# A helical minibinder against an HTH arsR-type domain protein

The target is an HTH arsR-type domain-containing protein from Actinomycetota.

Target sequence: MHALDILGDPVRRRLVEVLAQGPQPAGALVDLVGGEFAISQPAISRHLRLLRENGFADADIDGTRRIYHLRADGLDAAAAYLERLRSPMSQRLDALHTEIARGRSSRRREAAVAEPDHEAAASGIPITPAQEAS

Starting binder sequence: SKEEEDKEKAKEELKEQEEKLELALNLYKEGEISADEASILIVLIAAQAGYFISKVSNSEELKKKARKNYEKYKEKLKKLQ

Backbone model:
């Protein structure tokens, strides 16, 4: 997912968080986010450029200031991903089909069927003897 | 009035934001998405809501509520890891 590539960086995530609260002058973003991450103004400017080039942010000139704001293109990536997810019945049907055909996936789901199977991974004991043994 | 209509639209967006945040968290719980994917979705859902509220209303109250919802779900995800 395009958004996952760009927002994999915590600084860029933080910039998006701040801009979600409203437009901000470039200097305010440098002061706030640069201060939080202890990174330079050129580094923040590079992150802002990447956000702009990839459709998450844009800048308008207001007198002598560059004002950044979120851009719909990047936010549309979230909407597109959520659109795939907005059919929870389709996903529940897929999960049901997986349960029926679970011979293929039961190796990974064996512990999950027993619930807190993190602990039960100690052995193939059916119910939760590992939990009881702890 | 137009102002009241816009404020109601912003309130509806807050409700939709929370529903989408809950969906993202549940998809993580169900193993459908990774923790990184859930974290990114939570940020994007919050940003979309904040963008809409800022465009439709000058309500600092509603923007603050959107931020609180984001922080709540960010923390919920952290605790599940």
């Amino acid at each position: 997912m395009h958004a996952l590539d760009i927002l994999g960086d915590p600084v860029r995530r933080r910039l998006v968080e701040v801009l979600a609260q409203g437009p901000q002058p470039a200097g305010a973003l440098v002061d706030l986010v640069g201060g939080e991450f202890a990174i330079s103004q050129p580094a923040i400017s590079r992150h802002l450029r990447l956000l702009r080039e990839n459709g998450f942010a844009d800048a308008d000139i207001d007198g002598t200031r560059r004002i950044y704001h979120l851009r719909a293109d990047g936010l549309d990536a979230a909407a597109a991903y959520l659109e795939r997810l907005r059919s929870p019945m389709s996903q529940r049907l897929d999960a049901l089909h997986t349960e029926i055909a679970r011979g293929r996936s039961s190796r990974r789901r064996e512990a999950a069927v027993a619930e807190p199977d993190h602990e039960a991974a100690a052995s193939g004991i059916p119910i939760t003897p590992a939990q009881e043994a702890s | 009035s137009k102002e009241e209509e816009d404020k109601e639209k912003a309130k509806e967006e807050l409700k939709e934001q929370e529903e989408k945040l809950e969906l993202a968290l549940n998809l993580y719980k169900e193993g459908e998405i990774s923790a990184d994917e859930a974290s990114i979705l939570i940020v994007l859902i919050a940003a979309q809501a904040g963008y809409f509220i800022s465009k439709v209303s000058n309500s600092e109250e509603l923007k603050k509520k959107a931020r609180k919802n984001y922080e709540k779900y960010k923390e919920k995800l952290k605790k599940l890891q």

All structures and effects on binding described here come from prediction, so they are plausible estimates rather than measurements.

## The face of the binder's second helix

The first trial makes I40E and Y51G in the binder, and the design ranks worse than the start. Binder I40 originally lies against target L4 and L7, and binder Y51 against target L70. The variant has no reliable pose, so its contacts are unknown. A charge among leucines and the loss of an aromatic ring could each be costly.

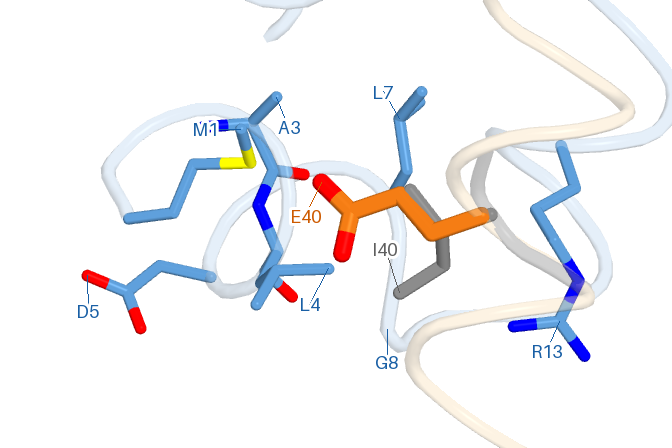
I40E, overlaid on the earlier pose near target L4, L7 and G8, with the old side chain gray, the new one orange and target residues blue. The close-ups each come from a single predicted structure, whose polar contacts are dashed; the text goes by what most predictions agree on, which may be fewer bonds.

With A46V and Y51E, predicted affinity falls sharply. In the incumbent, the best design so far, binder A46 only grazes target A20, while Y51 covers target L70. Again the binder cannot be placed with confidence. Glutamate seems a poor partner for leucine, but the bulkier valine may share the blame.

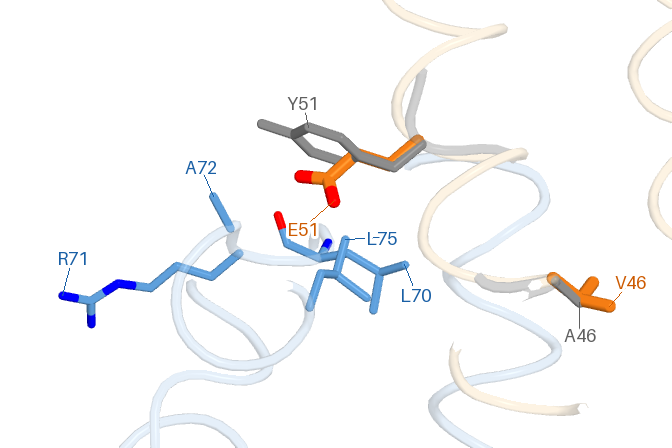
Y51E and A46V, overlaid on the earlier pose, with target L70, A72 and L75.

The combination A47K, G50T and K64E also ranks far worse. Binder A47 sits at the edge of contact with target V16, A20, L70 and L75. Binder G50 brushes target A20, and K64, in the third helix, has no lasting contact. No dependable pose emerges, though lysine looks ill suited to such nonpolar surroundings.

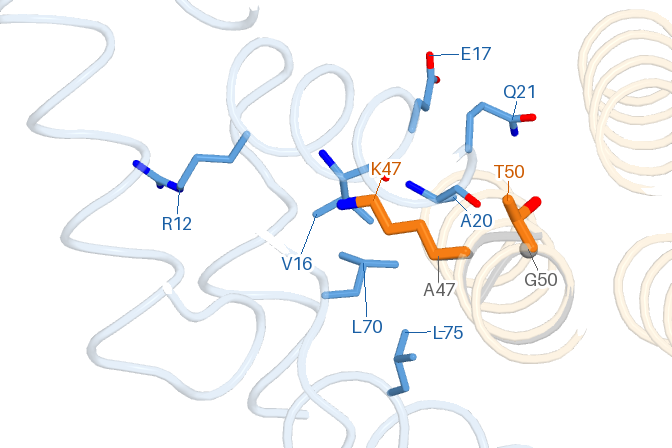
A47K and G50T, overlaid on the earlier pose near target V16, A20, L70 and L75.

A47L alone is predicted to be harmful, and it too leaves the pose uncertain. Leucine matches the greasy character of the target residues around the alanine, so the likely problem is size. Light contact does not necessarily mean spare room.

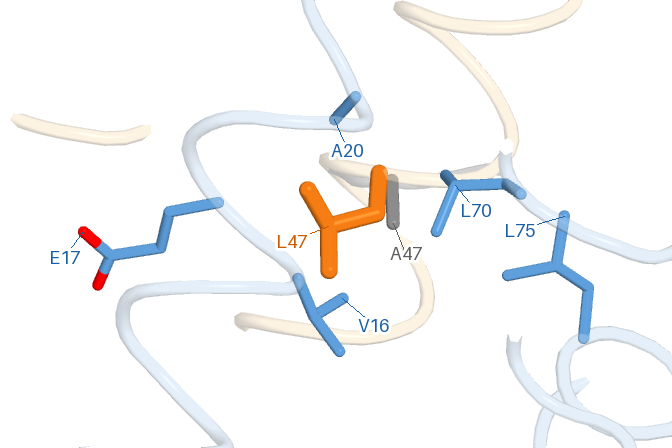
A47L, overlaid on the earlier pose among target V16, A20, L70 and L75.

A47K alone is strongly disfavored by the calculation, again without a trustworthy pose. It is therefore enough to produce a loss like that of the triple mutant. Lysine does worse than leucine, perhaps because it adds a buried charge to the crowding. The starting design remains the incumbent.

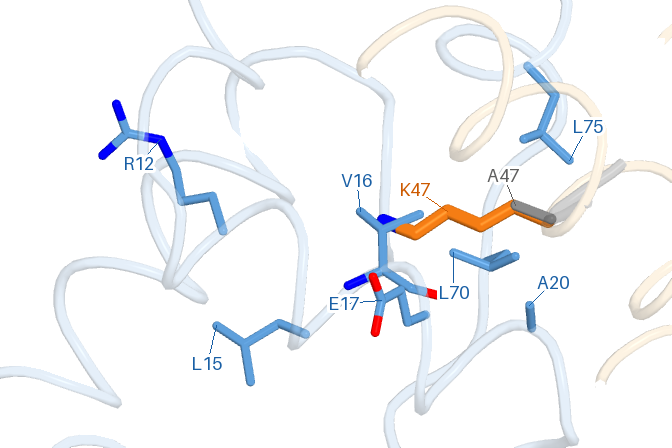
A47K, overlaid on the earlier pose near target V16, E17, L70 and L75.

## The flanks and center of the second helix

The next trial pairs L41V with S54R and ranks better, so both are carried forward. Binder L41 only skims target L85, whereas V41 rests on target L82. Binder S54 hardly reaches target A20 and Q21, but the longer arginine hydrogen-bonds to the backbone of A20 and lies against target G22. As the pose shifts, binder E32 forms a salt bridge with target R92, and binder Y51 leaves target L70. The new hydrogen bond is a plausible source of the gain, although neither mutation is tested alone.

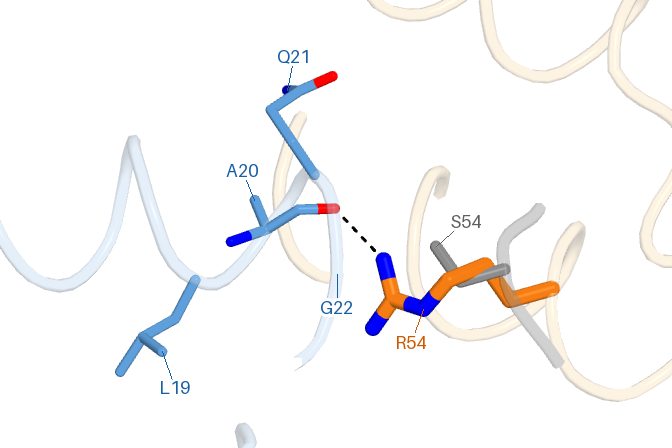
S54R beside target L19, A20, Q21 and G22.

Predicted affinity rises again with E13M and A46G, and this variant becomes the incumbent. Binder position 13, in the first helix, has no stable target contact before or after, and glycine gives up the faint touch of A46 on target A20. The binder moves, returning Y51 to target L70 but also bringing binder E71 near the like charge of target E17. These contacts do not clearly explain the gain.

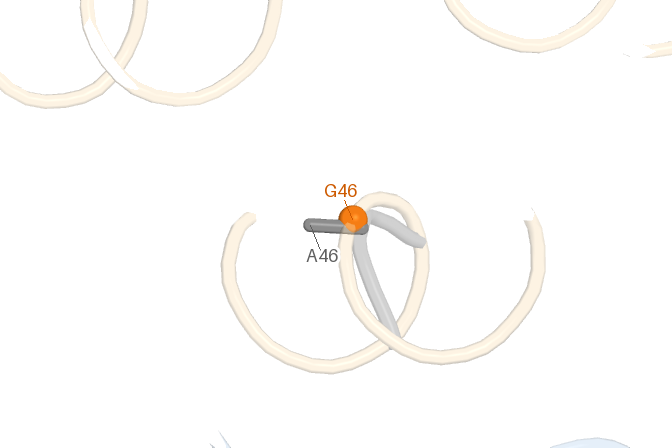
A46G, with the old binder overlaid on the new pose and no target residue close enough to be drawn.

L44A ranks far better and is kept. Binder L44 contacts target L7, F56, L75 and A78, while alanine retains only A78. Yet the pose adjusts and contacts appear elsewhere: binder A24 meets target L82, binder E37 meets target Y81, and binder I40 reaches target G8. The leucine probably props the surfaces apart, and trimming it lets its neighbors settle. A residue with many contacts can still be too large for its site.

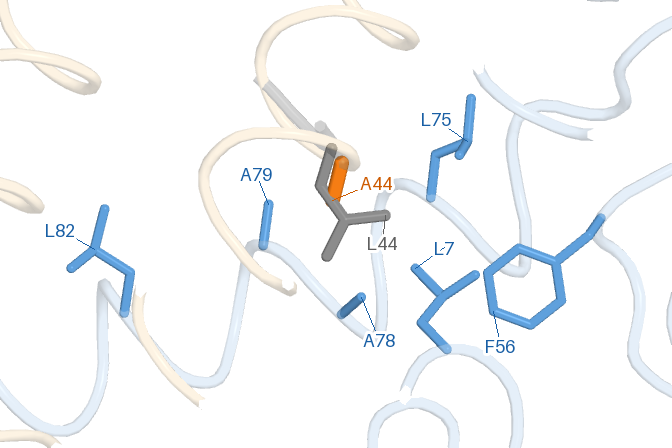
L44A, facing target L7, F56, L75 and A78.

## Around target E17, A20 and Q21

G50I with R67N is predicted to be harmless, with no clear gain, so the incumbent stays. Isoleucine turns a glancing contact with target A20 into real packing. In the binder's third helix, asparagine hydrogen-bonds to target Q21, where arginine simply leans on it. Binder R54 meanwhile loses its contact with target G22, which may offset these additions.

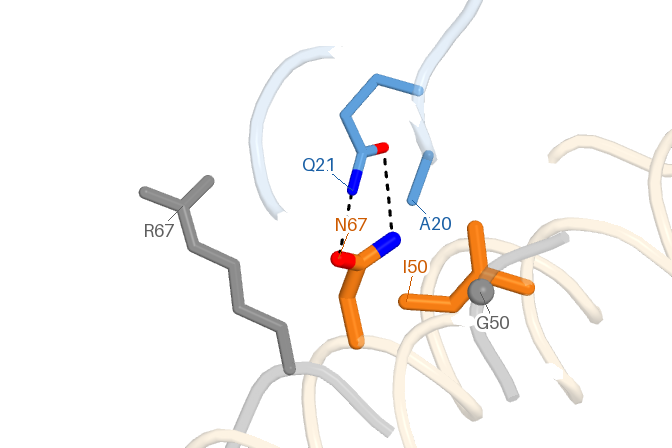
R67N and G50I beside target A20 and Q21.

When R67N is combined with Y70V, the design ranks worse. This time binder N67 scarcely reaches target Q21. Binder Y70 both lies against target E17 and hydrogen-bonds to it, and the short, nonpolar valine does neither. Since R67N is tolerated in the preceding trial, the missing tyrosine is the likelier cause.

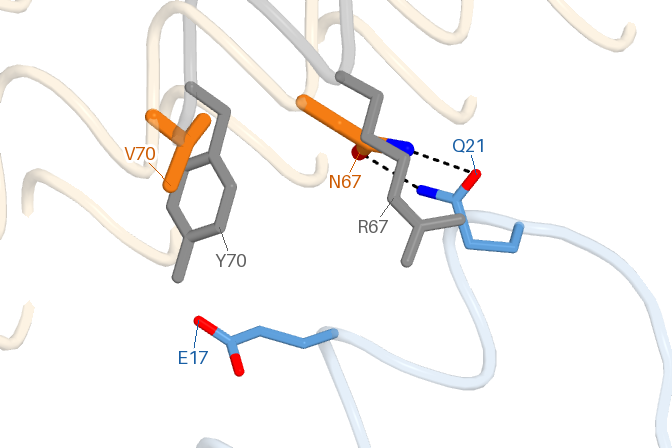
R67N and Y70V with target E17 and Q21.

## Nonpolar contacts at target L82 and L7

A24I, in the binder's first helix, makes predicted affinity fall steeply. Both alanine and isoleucine contact target L82, but the variant adopts a different pose. The branched side chain presumably does not fit the incumbent's close arrangement and forces the binder to sit another way.

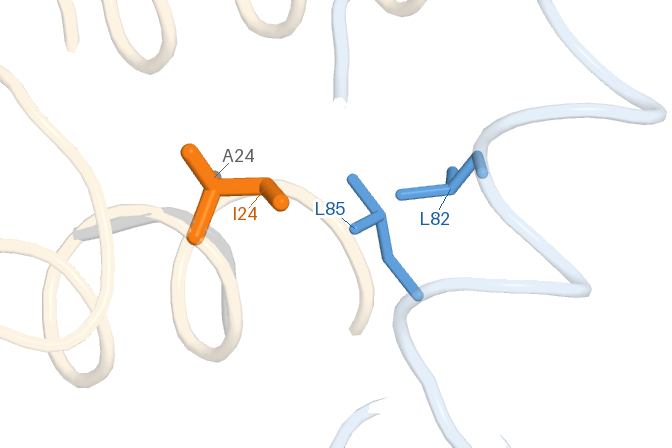
A24I near target L82 and L85, with the old binder overlaid on the new pose.

The calculation strongly disfavors I40T with R67M. Binder T40 keeps the isoleucine's contacts with target L4 and L7, loses target G8, and hydrogen-bonds to target R13 and the backbone of L7. Methionine rests on target Q21 much as arginine does. Suspicion thus falls on threonine, whose hydrogen bonds may not repay the loss of nonpolar bulk. That reading also fits the earlier I40E variant, though neither trial isolates position 40.

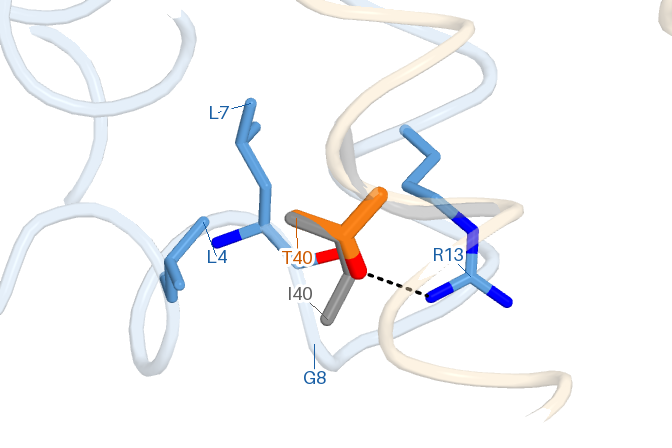
I40T near target L4, L7, G8 and R13, with the old binder overlaid on the new pose.

## Polar contacts along the rim

E30D with R67L ranks about the same as the incumbent and is not adopted. Binder position 30 stays clear of the target with either acid, and leucine takes over the arginine's contact with target Q21. Position 67 apparently has no need of a positive charge.

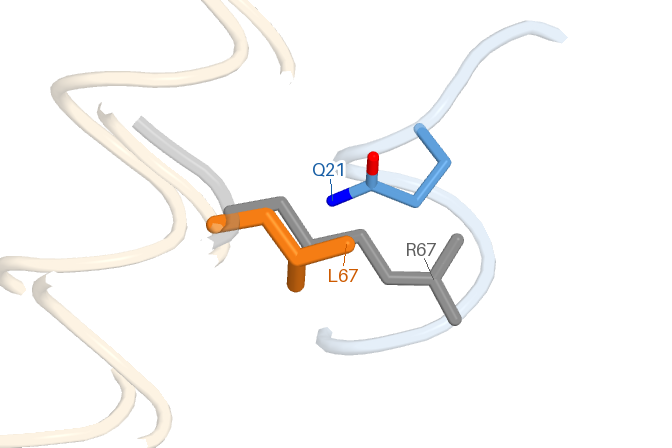
R67L beside target Q21.

K74Y is predicted to be very harmful. Binder K74, in the third helix, forms a salt bridge with target E17, whereas tyrosine finds no persistent partner on the target. Losing that charge pair is the natural explanation. Together with the Y70V variant, this suggests that target E17 is an important polar anchor.

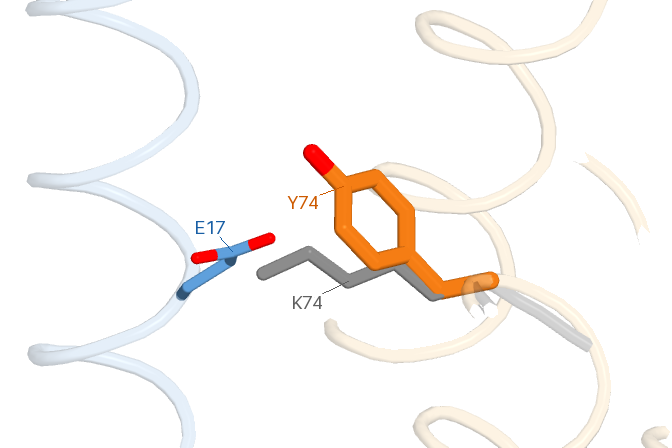
K74Y near target E17, with the old binder overlaid on the new pose.

Predicted affinity is essentially unchanged by E37R and Y51F, and the incumbent stands. Binder E37 touches and hydrogen-bonds to target Y81. Arginine loses the bond but keeps the contact and extends to target L4. Binder F51 covers target L70 and A72 just as tyrosine does, suggesting that the ring matters more than its hydroxyl.

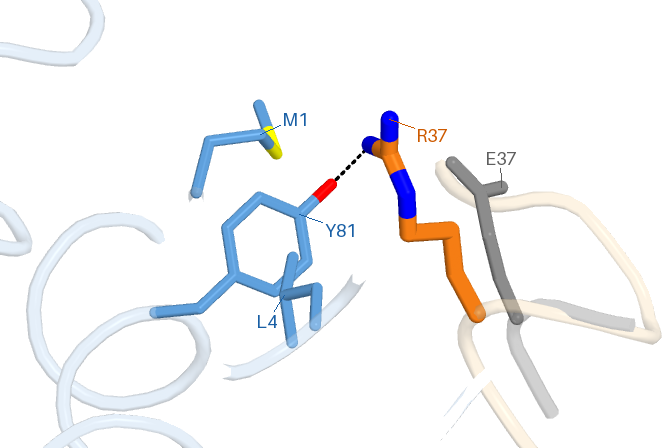
E37R with target M1, L4 and Y81.

L23Q with Q48F ranks worse. In the first helix, binder L23 lies across target L82 and R86, and glutamine trades this for a hydrogen bond to R86. Binder Q48 touches target L75 and hydrogen-bonds to target D76, while phenylalanine spreads over target A72, L75 and D76 without that bond. Either exchange could be responsible, since one sheds nonpolar packing and the other deprives an acid of its polar partner.

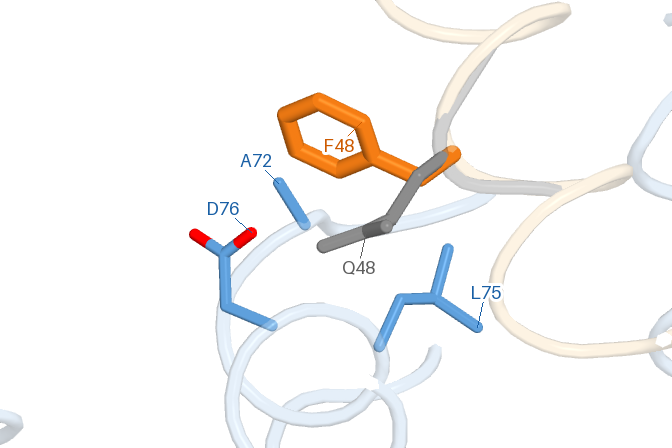
Q48F near target A72, L75 and D76, with the old binder overlaid on the new pose.

## The target helix bearing A78 and L82

V41L, G50I and R67N together are favored by the calculation, and all three are kept. Binder I50 again packs against target A20, and N67 again hydrogen-bonds to target Q21. Where binder V41 reaches only target L82, leucine spans target A78, Y81 and L82. The shifted pose also brings binder K20 onto target L82 and binder I45 onto target A79 and L82, while binder E37 leaves target Y81 and binder V43 leaves target V16.

Because G50I and R67N make little difference as a pair, the gain points to V41L in this background. The same leucine hardly meets the target in the starting design. It probably becomes useful once other mutations, perhaps L44A above all, have reseated the helix.

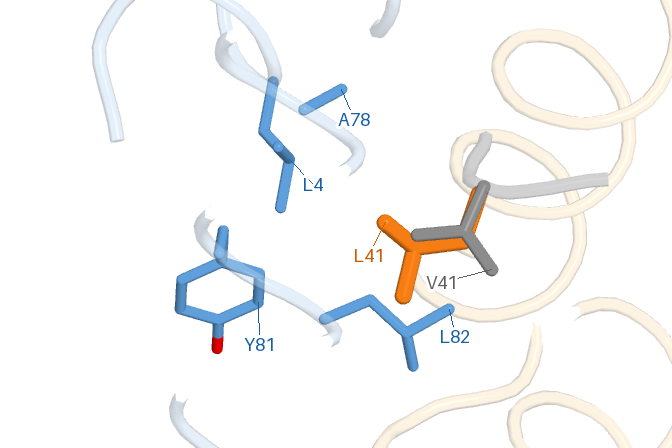
V41L with target L4, A78, Y81 and L82.

## The complete interface

This last variant is the best overall. It ranks far better than the start and has a confidently predicted interface. It carries E13M, L44A, A46G, G50I, S54R and R67N, with position 41 restored to leucine.

Final binder sequence: SKEEEDKEKAKEMLKEQEEKLELALNLYKEGEISADEASILIVAIGAQAIYFIRKVSNSEELKKKANKNYEKYKEKLKKLQ

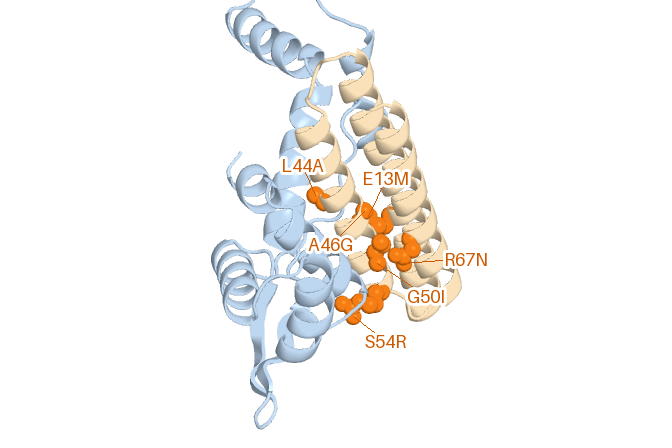
The whole final complex, with the target pale blue, the binder pale orange and side chains that differ from the start shown as orange spheres.

The predictions favor a binder whose second helix lies close to the target's nonpolar surface. Binder I40 covers target L4 and L7, binder L41 and I45 meet the helix around target L82, and an aromatic ring at binder position 51 covers target L70 and A72. From the first helix, binder L23 and L27 add contacts with target L82 and L85. Among these larger residues, alanine is preferred at binder positions 24, 44 and 47, and glycine is accepted at 46.

At the rim, the favored design gives the target's polar groups matching partners. Binder K74 and Y70 engage target E17, binder Q48 bonds to target D76, and binder R54 reaches the backbone of target A20. Binder positions 37 and 67 appear more permissive. The calculations argue against added bulk at 24, 44 or 47, against charged or small polar replacements at 40 and 51, and against giving up the salt bridge to target E17.